Biochemist: The target is the replication protein A OB domain-containing protein from Brassica, possibly just one domain of it, and the starting binder is a nanobody. Residues are numbered sequentially along each chain.
Target sequence: MKTSEQIPNLSRFNLSPFPDILSQSNVDDVFIDILGEIVGMGEITERKYAGHSTKLLDIQLRDLSETIIECTLWENHAEDVHSYMKNNKTGPVILIGSLMRTKKFNGKISVQNSRFSTKLFLNEEDIDEISEFKKG
Starting nanobody: EVQLVESGGGLVQAGGSLRLSCVASGIDVEDNQMAWYRQPPGNERDWVATIYGDSKVYADSVKGRFTVSRDNAKNTLYLQMNSLEPEDTATYYCWDMTNLIWGQGTLVTVSS

Predicted structure:
Amino acid sequence: MKTSEQIPNLSRFNLSPFPDILSQSNVDDVFIDILGEIVGMGEITERKYAGHSTKLLDIQLRDLSETIIECTLWENHAEDVHSYMKNNKTGPVILIGSLMRTKKFNGKISVQNSRFSTKLFLNEEDIDEISEFKKG
Amino acid sequence: EVQLVESGGGLVQAGGSLRLSCVASGIDVEDNQMAWYRQPPGNERDWVATIYGDSKVYADSVKGRFTVSRDNAKNTLYLQMNSLEPEDTATYYCWDMTNLIWGQGTLVTVSS
């Protein structure tokens, strides 16, 4: 007997389209999942806050709607993405960030990793959302 | 050895235009993910635009005013800057995202 094919894809990600993220006006403390192509990446820099030095990497992501968001990656996430981009000389790099946070500053919305919860996936071939992104 | 040499910067009044050039050697700009960044005085480098293949992507602050392009025969990347504002004052850098190589920068000053 053939089972129904209307099984929702609930297992891994609840992706927020970038236009929806950028249209938010009220909430900066909600976890979101994102999917986009890295279209800009600078150098790792350091910020000093209250005597502590913290590494960061600013990147720009584009989703399939052609919408761009700013993304700040901190500490190990910054190093992981920078190292991946340095070693990956071919093709676009597609990023999924699970359990990311939004930040609003001076009327501008960006995303950043959460302190303890974010996982990043870079060109992971076994993830259908990444494979489908590369086709579109 | 990859080298990127920017030129075309200078002093311009608000509302004016400039075209920046980035001449590359050791790579083909046609094949690489190339970008423009800018560093305003006393600030960090900010992304401006990326060109890769037929894809061109711009920061919101420059959309509609700046255009990135390239001339493959001259192995040169361009940034056409129109309707310049004092906030566009910065050193502009060519960036090869594929090889992670910066140029030396060219200064643009926009006076009011």

Structural biologist: All the structures and effects we discuss are computed, with effects judged from the modelled interface and not from experiment.

Biochemist: The first round makes three mutations to the starting design: valine 57 to aspartate in CDR2, and threonine 98 to tryptophan and asparagine 99 to glutamine in CDR3. What do the old residues do?

Structural biologist: Val57 packs against the target's Val39, Arg62 and Ile68. Thr98 uses its own backbone to hydrogen-bond with the target's Lys89, and Asn99 only grazes that lysine.

Biochemist: And how does the triple mutant fare?

Structural biologist: It is strongly disfavored by the calculation, so the starting design remains the running best. The model finds no placement it can trust, which leaves no new contacts to read. One plausible factor is the aspartate, which puts a charge where a nonpolar side chain had sat against Val39 and Ile68, but the three changes can't be separated.

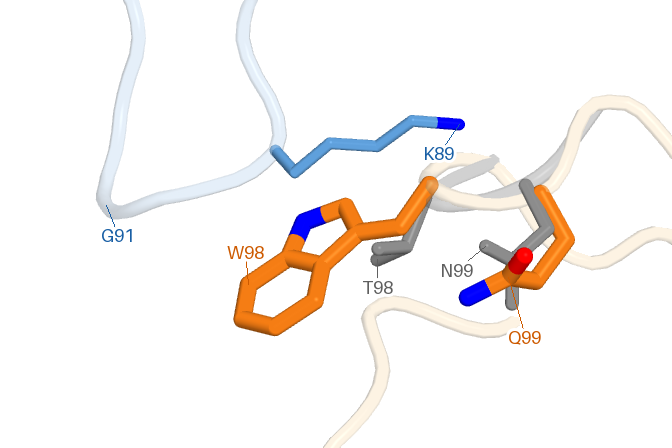
Close-up of threonine 98 to tryptophan and asparagine 99 to glutamine, laid onto the earlier design's pose near the target's Lys89 and Gly91, with old side chains gray, new ones orange and target residues blue. These views use one predicted model apiece and draw its polar contacts as dashes; only those that persist from model to model count as bonds in the text.

Biochemist: Next, from the same starting design, comes a single mutation in CDR3, leucine 100 to phenylalanine. Leu100 packs on the target's Lys86. Does a larger, aromatic side chain help?

Structural biologist: Not here: the mutant is predicted to bind more weakly, and the running best is unchanged. Oddly, Phe100 reaches more of the target than leucine did, touching Met41, His82 and Met85 as well as Lys86. The contacts alone don't explain the loss.

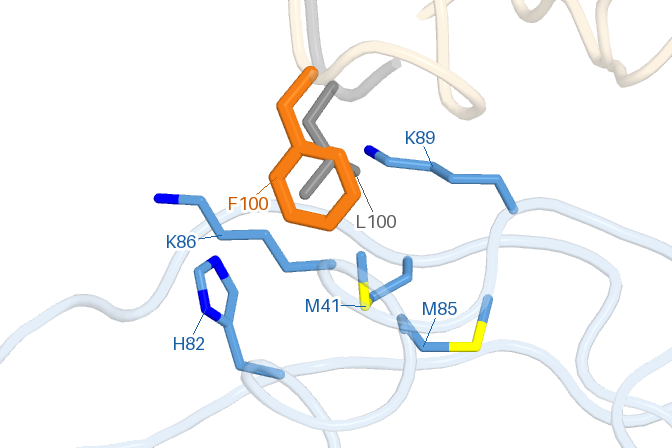
Close-up of leucine 100 to phenylalanine near the target's Met41, His82, Met85, Lys86 and Lys89.

Biochemist: The following round changes tyrosine 52 to arginine in CDR2, again on the starting design. What is Tyr52 doing?

Structural biologist: Very little; it only brushes the target's Gly91. The calculation sees essentially no difference after the mutation, so the starting design stays in place. Arg52 packs on Pro92, and the nanobody's Thr50 now also packs on Val39. Perhaps these modest contacts are simply too small to shift the balance.

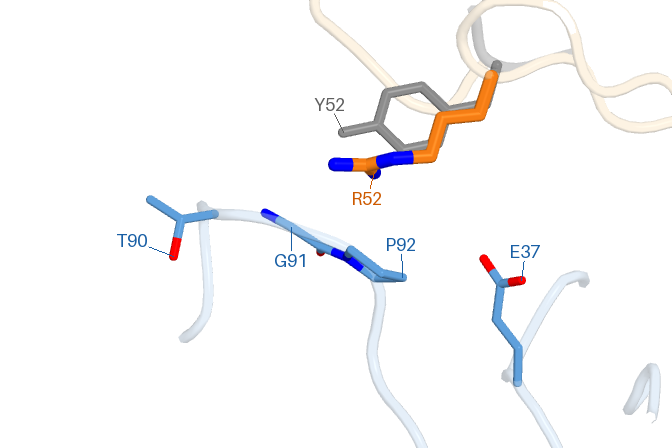
Close-up of tyrosine 52 to arginine near the target's Glu37, Thr90, Gly91 and Pro92.

Biochemist: Now three mutations go into the starting design together: tyrosine 52 to arginine, threonine 98 to serine and leucine 100 to phenylalanine. So Tyr52's light touch on Gly91, Thr98's backbone hydrogen bond to Lys89 and Leu100's packing on Lys86 are all in play.

Structural biologist: This combination is favored by the calculation and becomes the running best. Arg52 now packs on the target's Gly91 and hydrogen-bonds to its backbone. Phe100 covers Met41, His82, Met85 and Lys86, while Ser98 sits only loosely by Lys89.

Biochemist: Yet phenylalanine 100 alone was a loss, and arginine 52 alone was neutral.

Structural biologist: Right, so the gain belongs to the set. The mutations may support one another, or serine 98 may matter by itself; no round tests it alone against threonine.

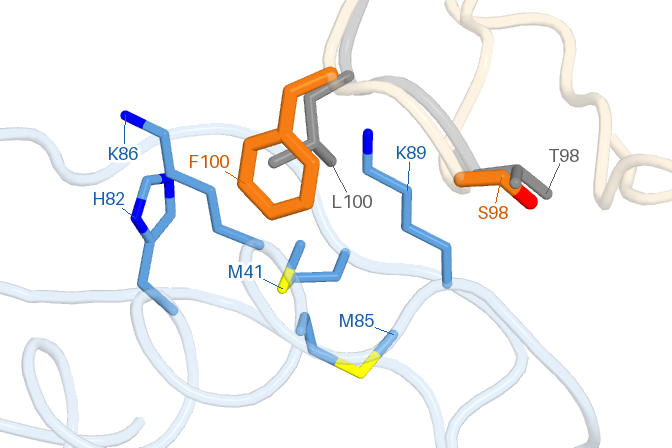
Close-up of leucine 100 to phenylalanine and threonine 98 to serine near the target's Met41, His82, Met85, Lys86 and Lys89.

Biochemist: Starting from that triple mutant, serine 98 is changed to alanine. The serine makes only slight contact with Lys89. Does losing its hydroxyl matter?

Structural biologist: It seems to: alanine brings a predicted loss, and serine is kept. Ala98 actually packs on Lys89 more firmly than serine did, so the contacts don't account for the result. All we can say is that the small polar side chain is preferred to the small nonpolar one.

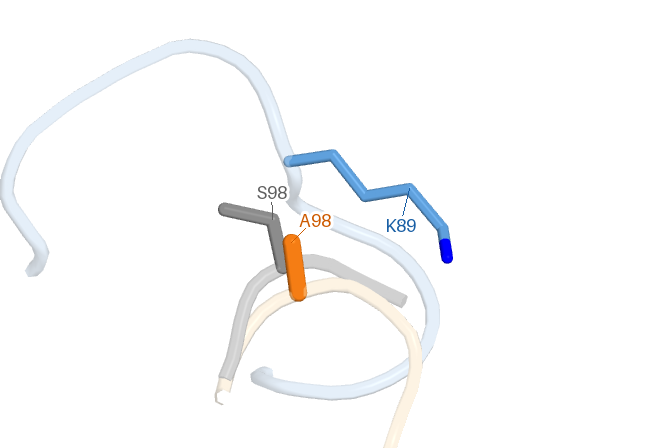
Close-up of serine 98 to alanine near the target's Lys89.

Biochemist: The next round puts three mutations into the running best: glutamine 33 to arginine in CDR1, arginine 52 to threonine, and serine 98 to proline. What is at stake?

Structural biologist: Gln33 barely meets the target's Ile38 and Val39. Arg52 packs on Gly91 and hydrogen-bonds to its backbone, and Ser98 lightly touches Lys89. With all three changed, the design is predicted to bind more weakly, and the running best stands.

Biochemist: Is any part of it promising?

Structural biologist: Arg33 does hydrogen-bond to the backbone of Asn88, Thr90 and Gly91 and packs on Lys89. But Thr52 gives up arginine's hydrogen bond and packing, and Phe100 loses its contact with Met85. Pro98 packs on Lys89. The shorter threonine's lost reach may contribute, though proline could be just as much to blame.

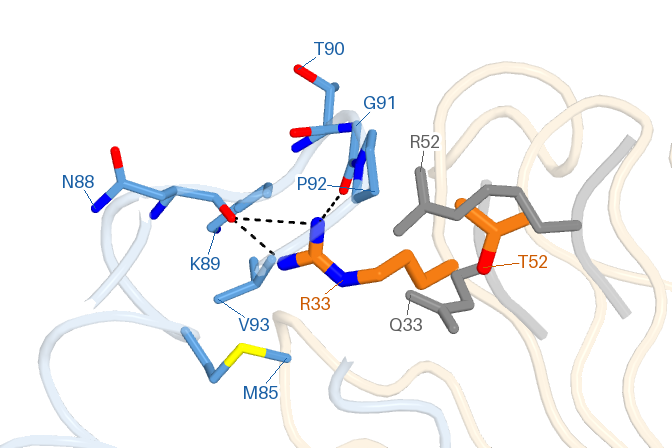
Close-up of glutamine 33 to arginine and arginine 52 to threonine near the target's Met85, Asn88, Lys89, Thr90, Gly91, Pro92 and Val93.

Biochemist: Then three CDR2 mutations are made to the running best: threonine 50 to glutamine, serine 55 to phenylalanine and valine 57 to asparagine.

Structural biologist: Those positions all work at the interface. Thr50 hydrogen-bonds to the backbone of the target's Val39, Ser55 hydrogen-bonds to Arg62, and Val57 packs on Val39, Arg62 and Ile68. Changing all three brings a large predicted loss, and none is carried forward. The model again gives no reliable placement. Polar asparagine is probably a poor replacement for valine's nonpolar packing, but its share of the loss is unknown.

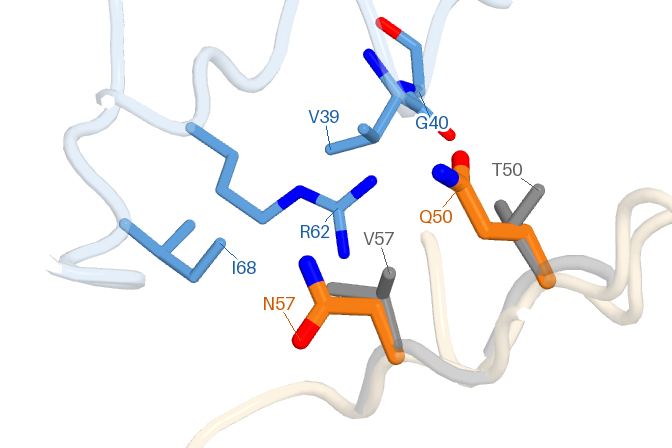
Close-up of valine 57 to asparagine and threonine 50 to glutamine, laid onto the earlier design's pose near the target's Val39, Gly40, Arg62 and Ile68.

Biochemist: A gentler mutation follows in the running best: aspartate 54 to glutamate, also in CDR2. Does Asp54 touch anything?

Structural biologist: Nothing steadily. The calculation is indifferent to the swap, and aspartate is retained. Glu54 makes no steady contact either, and it carries the same negative charge, so a flat result makes sense.

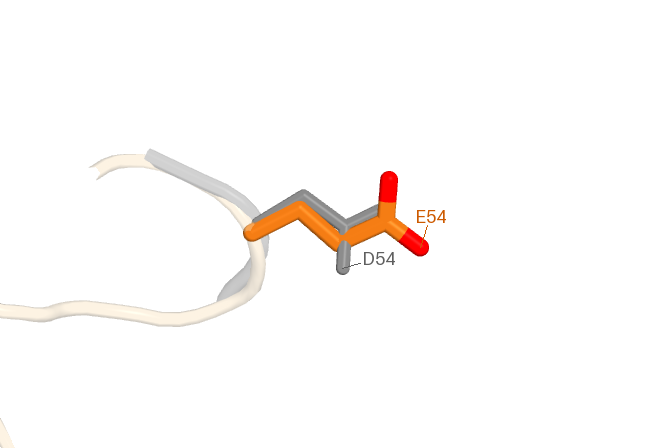
Close-up of aspartate 54 to glutamate, with no target residue close enough to be drawn.

Biochemist: Now glutamine 33 to arginine returns, this time by itself. Arg52 and Ser98 stay in place, and Gln33 still only skims Ile38 and Val39. What changes?

Structural biologist: The mutant is predicted to bind more tightly and takes over as the running best. Arg33 packs on the target's Met85 and Lys89 and hydrogen-bonds to the backbone of Asn88 and Gly91. Elsewhere, the nanobody's Met97 gains packing on Met85, and Ser98 gains a hydrogen bond to the backbone of Lys89. A long side chain rich in hydrogen-bonding groups likely suits this exposed loop backbone.

Biochemist: Then the earlier loss with arginine 33 points to its companions.

Structural biologist: Yes, to threonine 52, proline 98 or both.

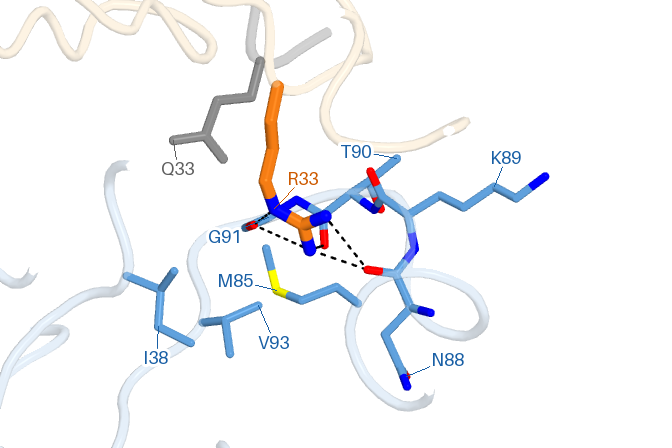
Close-up of glutamine 33 to arginine near the target's Ile38, Met85, Asn88, Lys89, Thr90, Gly91 and Val93.

Biochemist: The same position is tested again, with arginine 33 changed to threonine in the new running best. That puts the packing on Met85 and Lys89 and the hydrogen bonds to Asn88 and Gly91 at risk.

Structural biologist: All of them go, and threonine is disfavored, so arginine stays. Thr33 has no steady contact with the target, and Met97 loses its packing on Met85. Threonine is probably too short to do arginine's job.

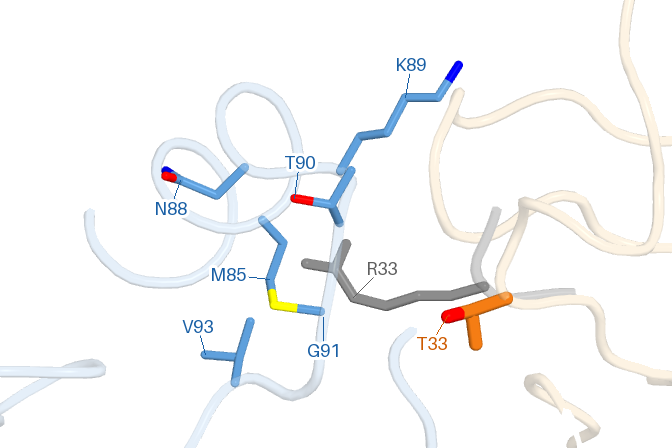
Close-up of arginine 33 to threonine near the target's Met85, Asn88, Lys89, Thr90, Gly91 and Val93.

Biochemist: Next, aspartate 31 to asparagine, arginine 33 to proline and threonine 50 to asparagine are combined in the running best. Asp31 barely meets Lys89 and Thr90, Arg33 holds the loop as before, and Thr50 hydrogen-bonds to the backbone of Val39.

Structural biologist: The calculation marks this trio down heavily, and the running best holds. Asn50 keeps the hydrogen bond to Val39, but neither Asn31 nor Pro33 has a steady contact. Framework contacts suffer too: Tyr37 loses its hydrogen bond to the backbone of Met41, and Trp47 loses its packing on Val39 and Gly40. Removing arginine 33 probably hurts, given the threonine result, but the full drop can't be assigned to one mutation.

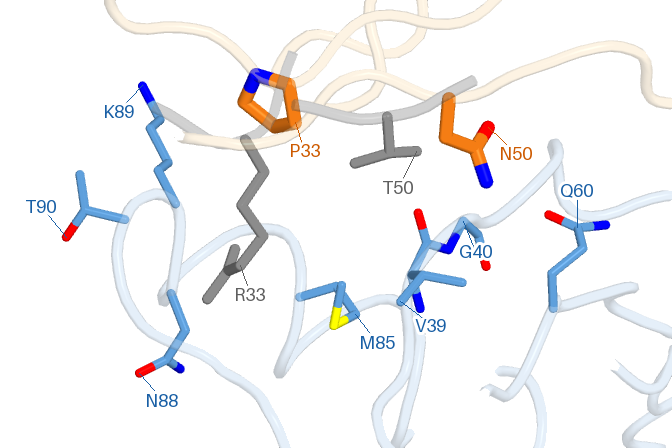
Close-up of arginine 33 to proline and threonine 50 to asparagine near the target's Val39, Gly40, Gln60, Met85, Asn88, Lys89 and Thr90.

Biochemist: Another trio in the running best: arginine 33 to proline, threonine 50 to tyrosine and valine 57 to isoleucine. In this design Val57 packs on Val39 and Arg62, while Arg33 and Thr50 keep the roles you described. Is it any better tolerated?

Structural biologist: No, it is another large predicted loss, and nothing is carried forward. Pro33 touches nothing steadily. Tyr50 packs on Val39 but gives up the hydrogen bond to its backbone, and Ile57 packs on Arg62 and Ile68. Tyr37 gains a hydrogen bond to Gln60, while contacts made by Trp47, Ser55 and Met97 are lost. Losing arginine 33's charge and reach is again a likely contributor, not a proven sole cause.

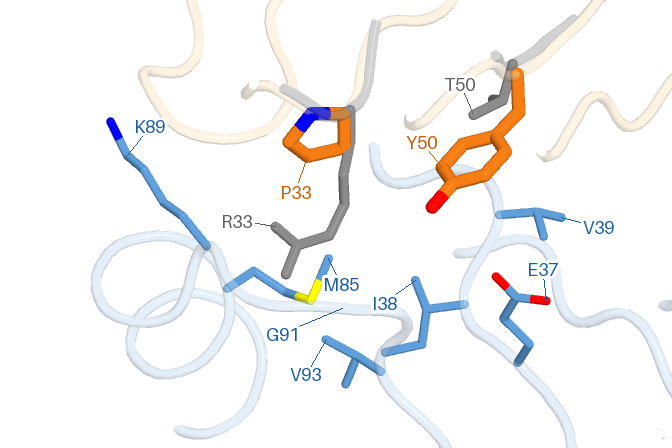
Close-up of arginine 33 to proline and threonine 50 to tyrosine near the target's Glu37, Ile38, Val39, Met85, Lys89, Gly91 and Val93.

Biochemist: Valine 57 is then changed alone in the running best, to phenylalanine. Can its site against Val39 and Arg62 take an aromatic ring?

Structural biologist: It can, without profit: predicted binding is about level, and valine stays. Phe57 packs on the same two residues, although Ser55 loses its hydrogen bond to Arg62. Both side chains are nonpolar, which may be why the swap is tolerated.

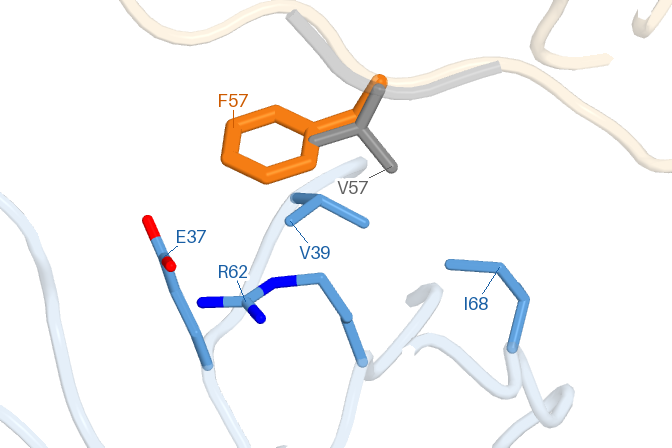
Close-up of valine 57 to phenylalanine near the target's Glu37, Val39, Arg62 and Ile68.

Biochemist: The next three mutations to the running best are arginine 33 to glycine, tyrosine 58 to phenylalanine and phenylalanine 100 to asparagine. Tyr58 only grazes Ile68, but Arg33 grips the loop and Phe100 packs on Met41, His82, Met85 and Lys86.

Structural biologist: Together they are predicted to weaken binding severely, and the running best survives intact. No dependable placement emerges. Glycine has no side chain to replace arginine's, and asparagine is smaller and more polar than phenylalanine, so both could plausibly hurt. Their shares remain unresolved.

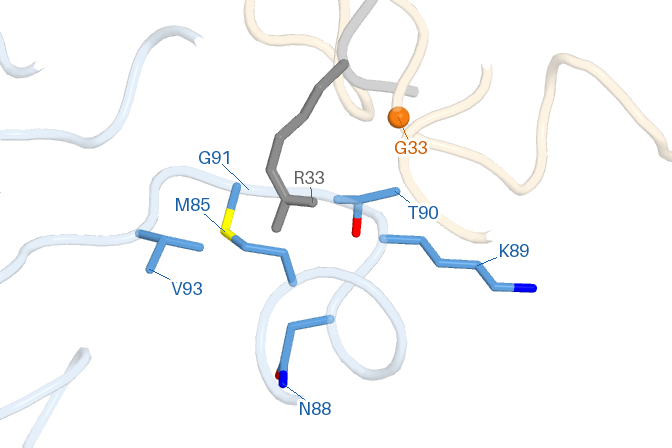
Close-up of arginine 33 to glycine near the target's Met85, Asn88, Lys89, Thr90, Gly91 and Val93.

Biochemist: Aspartate 31 to glutamate follows, alone in the running best. Aspartate barely reaches Lys89 and Thr90. Does the longer acid do more?

Structural biologist: Apparently not; the prediction hardly moves, and aspartate remains. Glu31 just brushes Thr90. The charge is unchanged and the contact is marginal either way, which fits a neutral result.

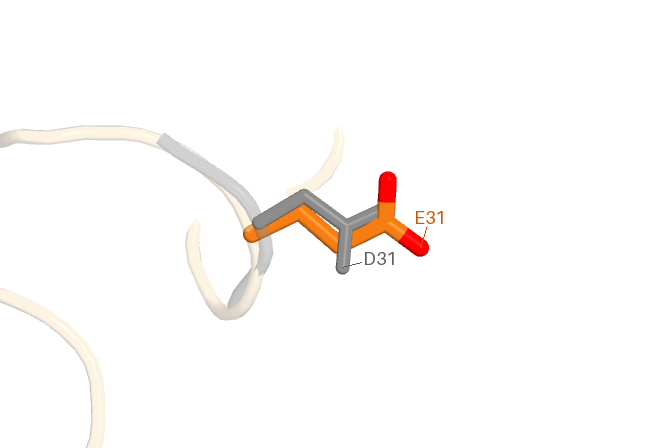
Close-up of aspartate 31 to glutamate, with no target residue close enough to be drawn.

Biochemist: Which design is the overall best, then?

Structural biologist: The one carrying arginine 33, arginine 52, serine 98 and phenylalanine 100. It is predicted to bind far more tightly than the start, with a confidently modelled interface.
Final nanobody: EVQLVESGGGLVQAGGSLRLSCVASGIDVEDNRMAWYRQPPGNERDWVATIRGDSKVYADSVKGRFTVSRDNAKNTLYLQMNSLEPEDTATYYCWDMSNFIWGQGTLVTVSS

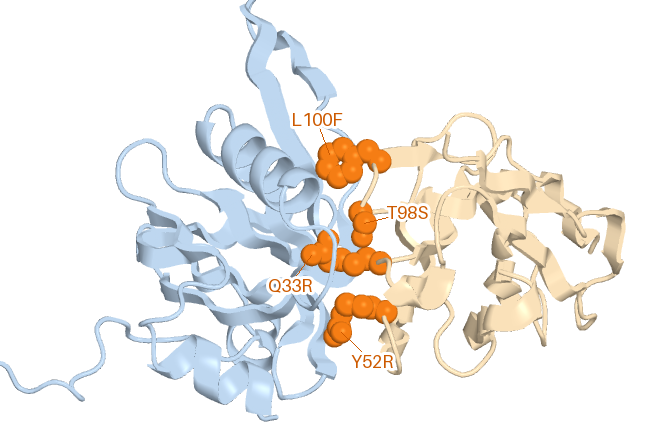
The whole final complex, with the target pale blue, the nanobody pale orange and the side chains that differ from the start shown as orange spheres.

Biochemist: What does this target want from a binder?

Structural biologist: The predictions favor a long, positively charged side chain at position 33, facing the target's 88 to 91 loop. Arginine beats both glutamine and threonine there in single swaps. Arginine also suits position 52, where the final model shows it packing on Gly91 and Pro92 and forming a salt bridge with Glu37, though its benefit appears only in combination.

Biochemist: And the rest of CDR3 and CDR2?

Structural biologist: Phenylalanine at 100 covers Met41, His82, Met85 and Lys86, but it helps only alongside the other changes. At 98, small, polar serine is preferred to alanine. At 57, keep a nonpolar side chain: valine and phenylalanine score alike. Threonine 50 is worth keeping for its hydrogen bond to Val39, although its replacements were tried only in groups. Tyr37, Trp47, Trp95 and Trp102 also contact the target in the final model, but no round mutates them.

Biochemist: What should a designer avoid?

Structural biologist: Above all, giving up arginine 33. Be wary, too, of polar or charged residues at 57, proline at 98 and asparagine at 100; each appears only in losing combinations, so the suspicion is reasonable but unproven. Swapping one acid for the other at 31 or 54 offers no predicted gain. And more contacts don't guarantee a better prediction, as phenylalanine 100 shows when introduced alone.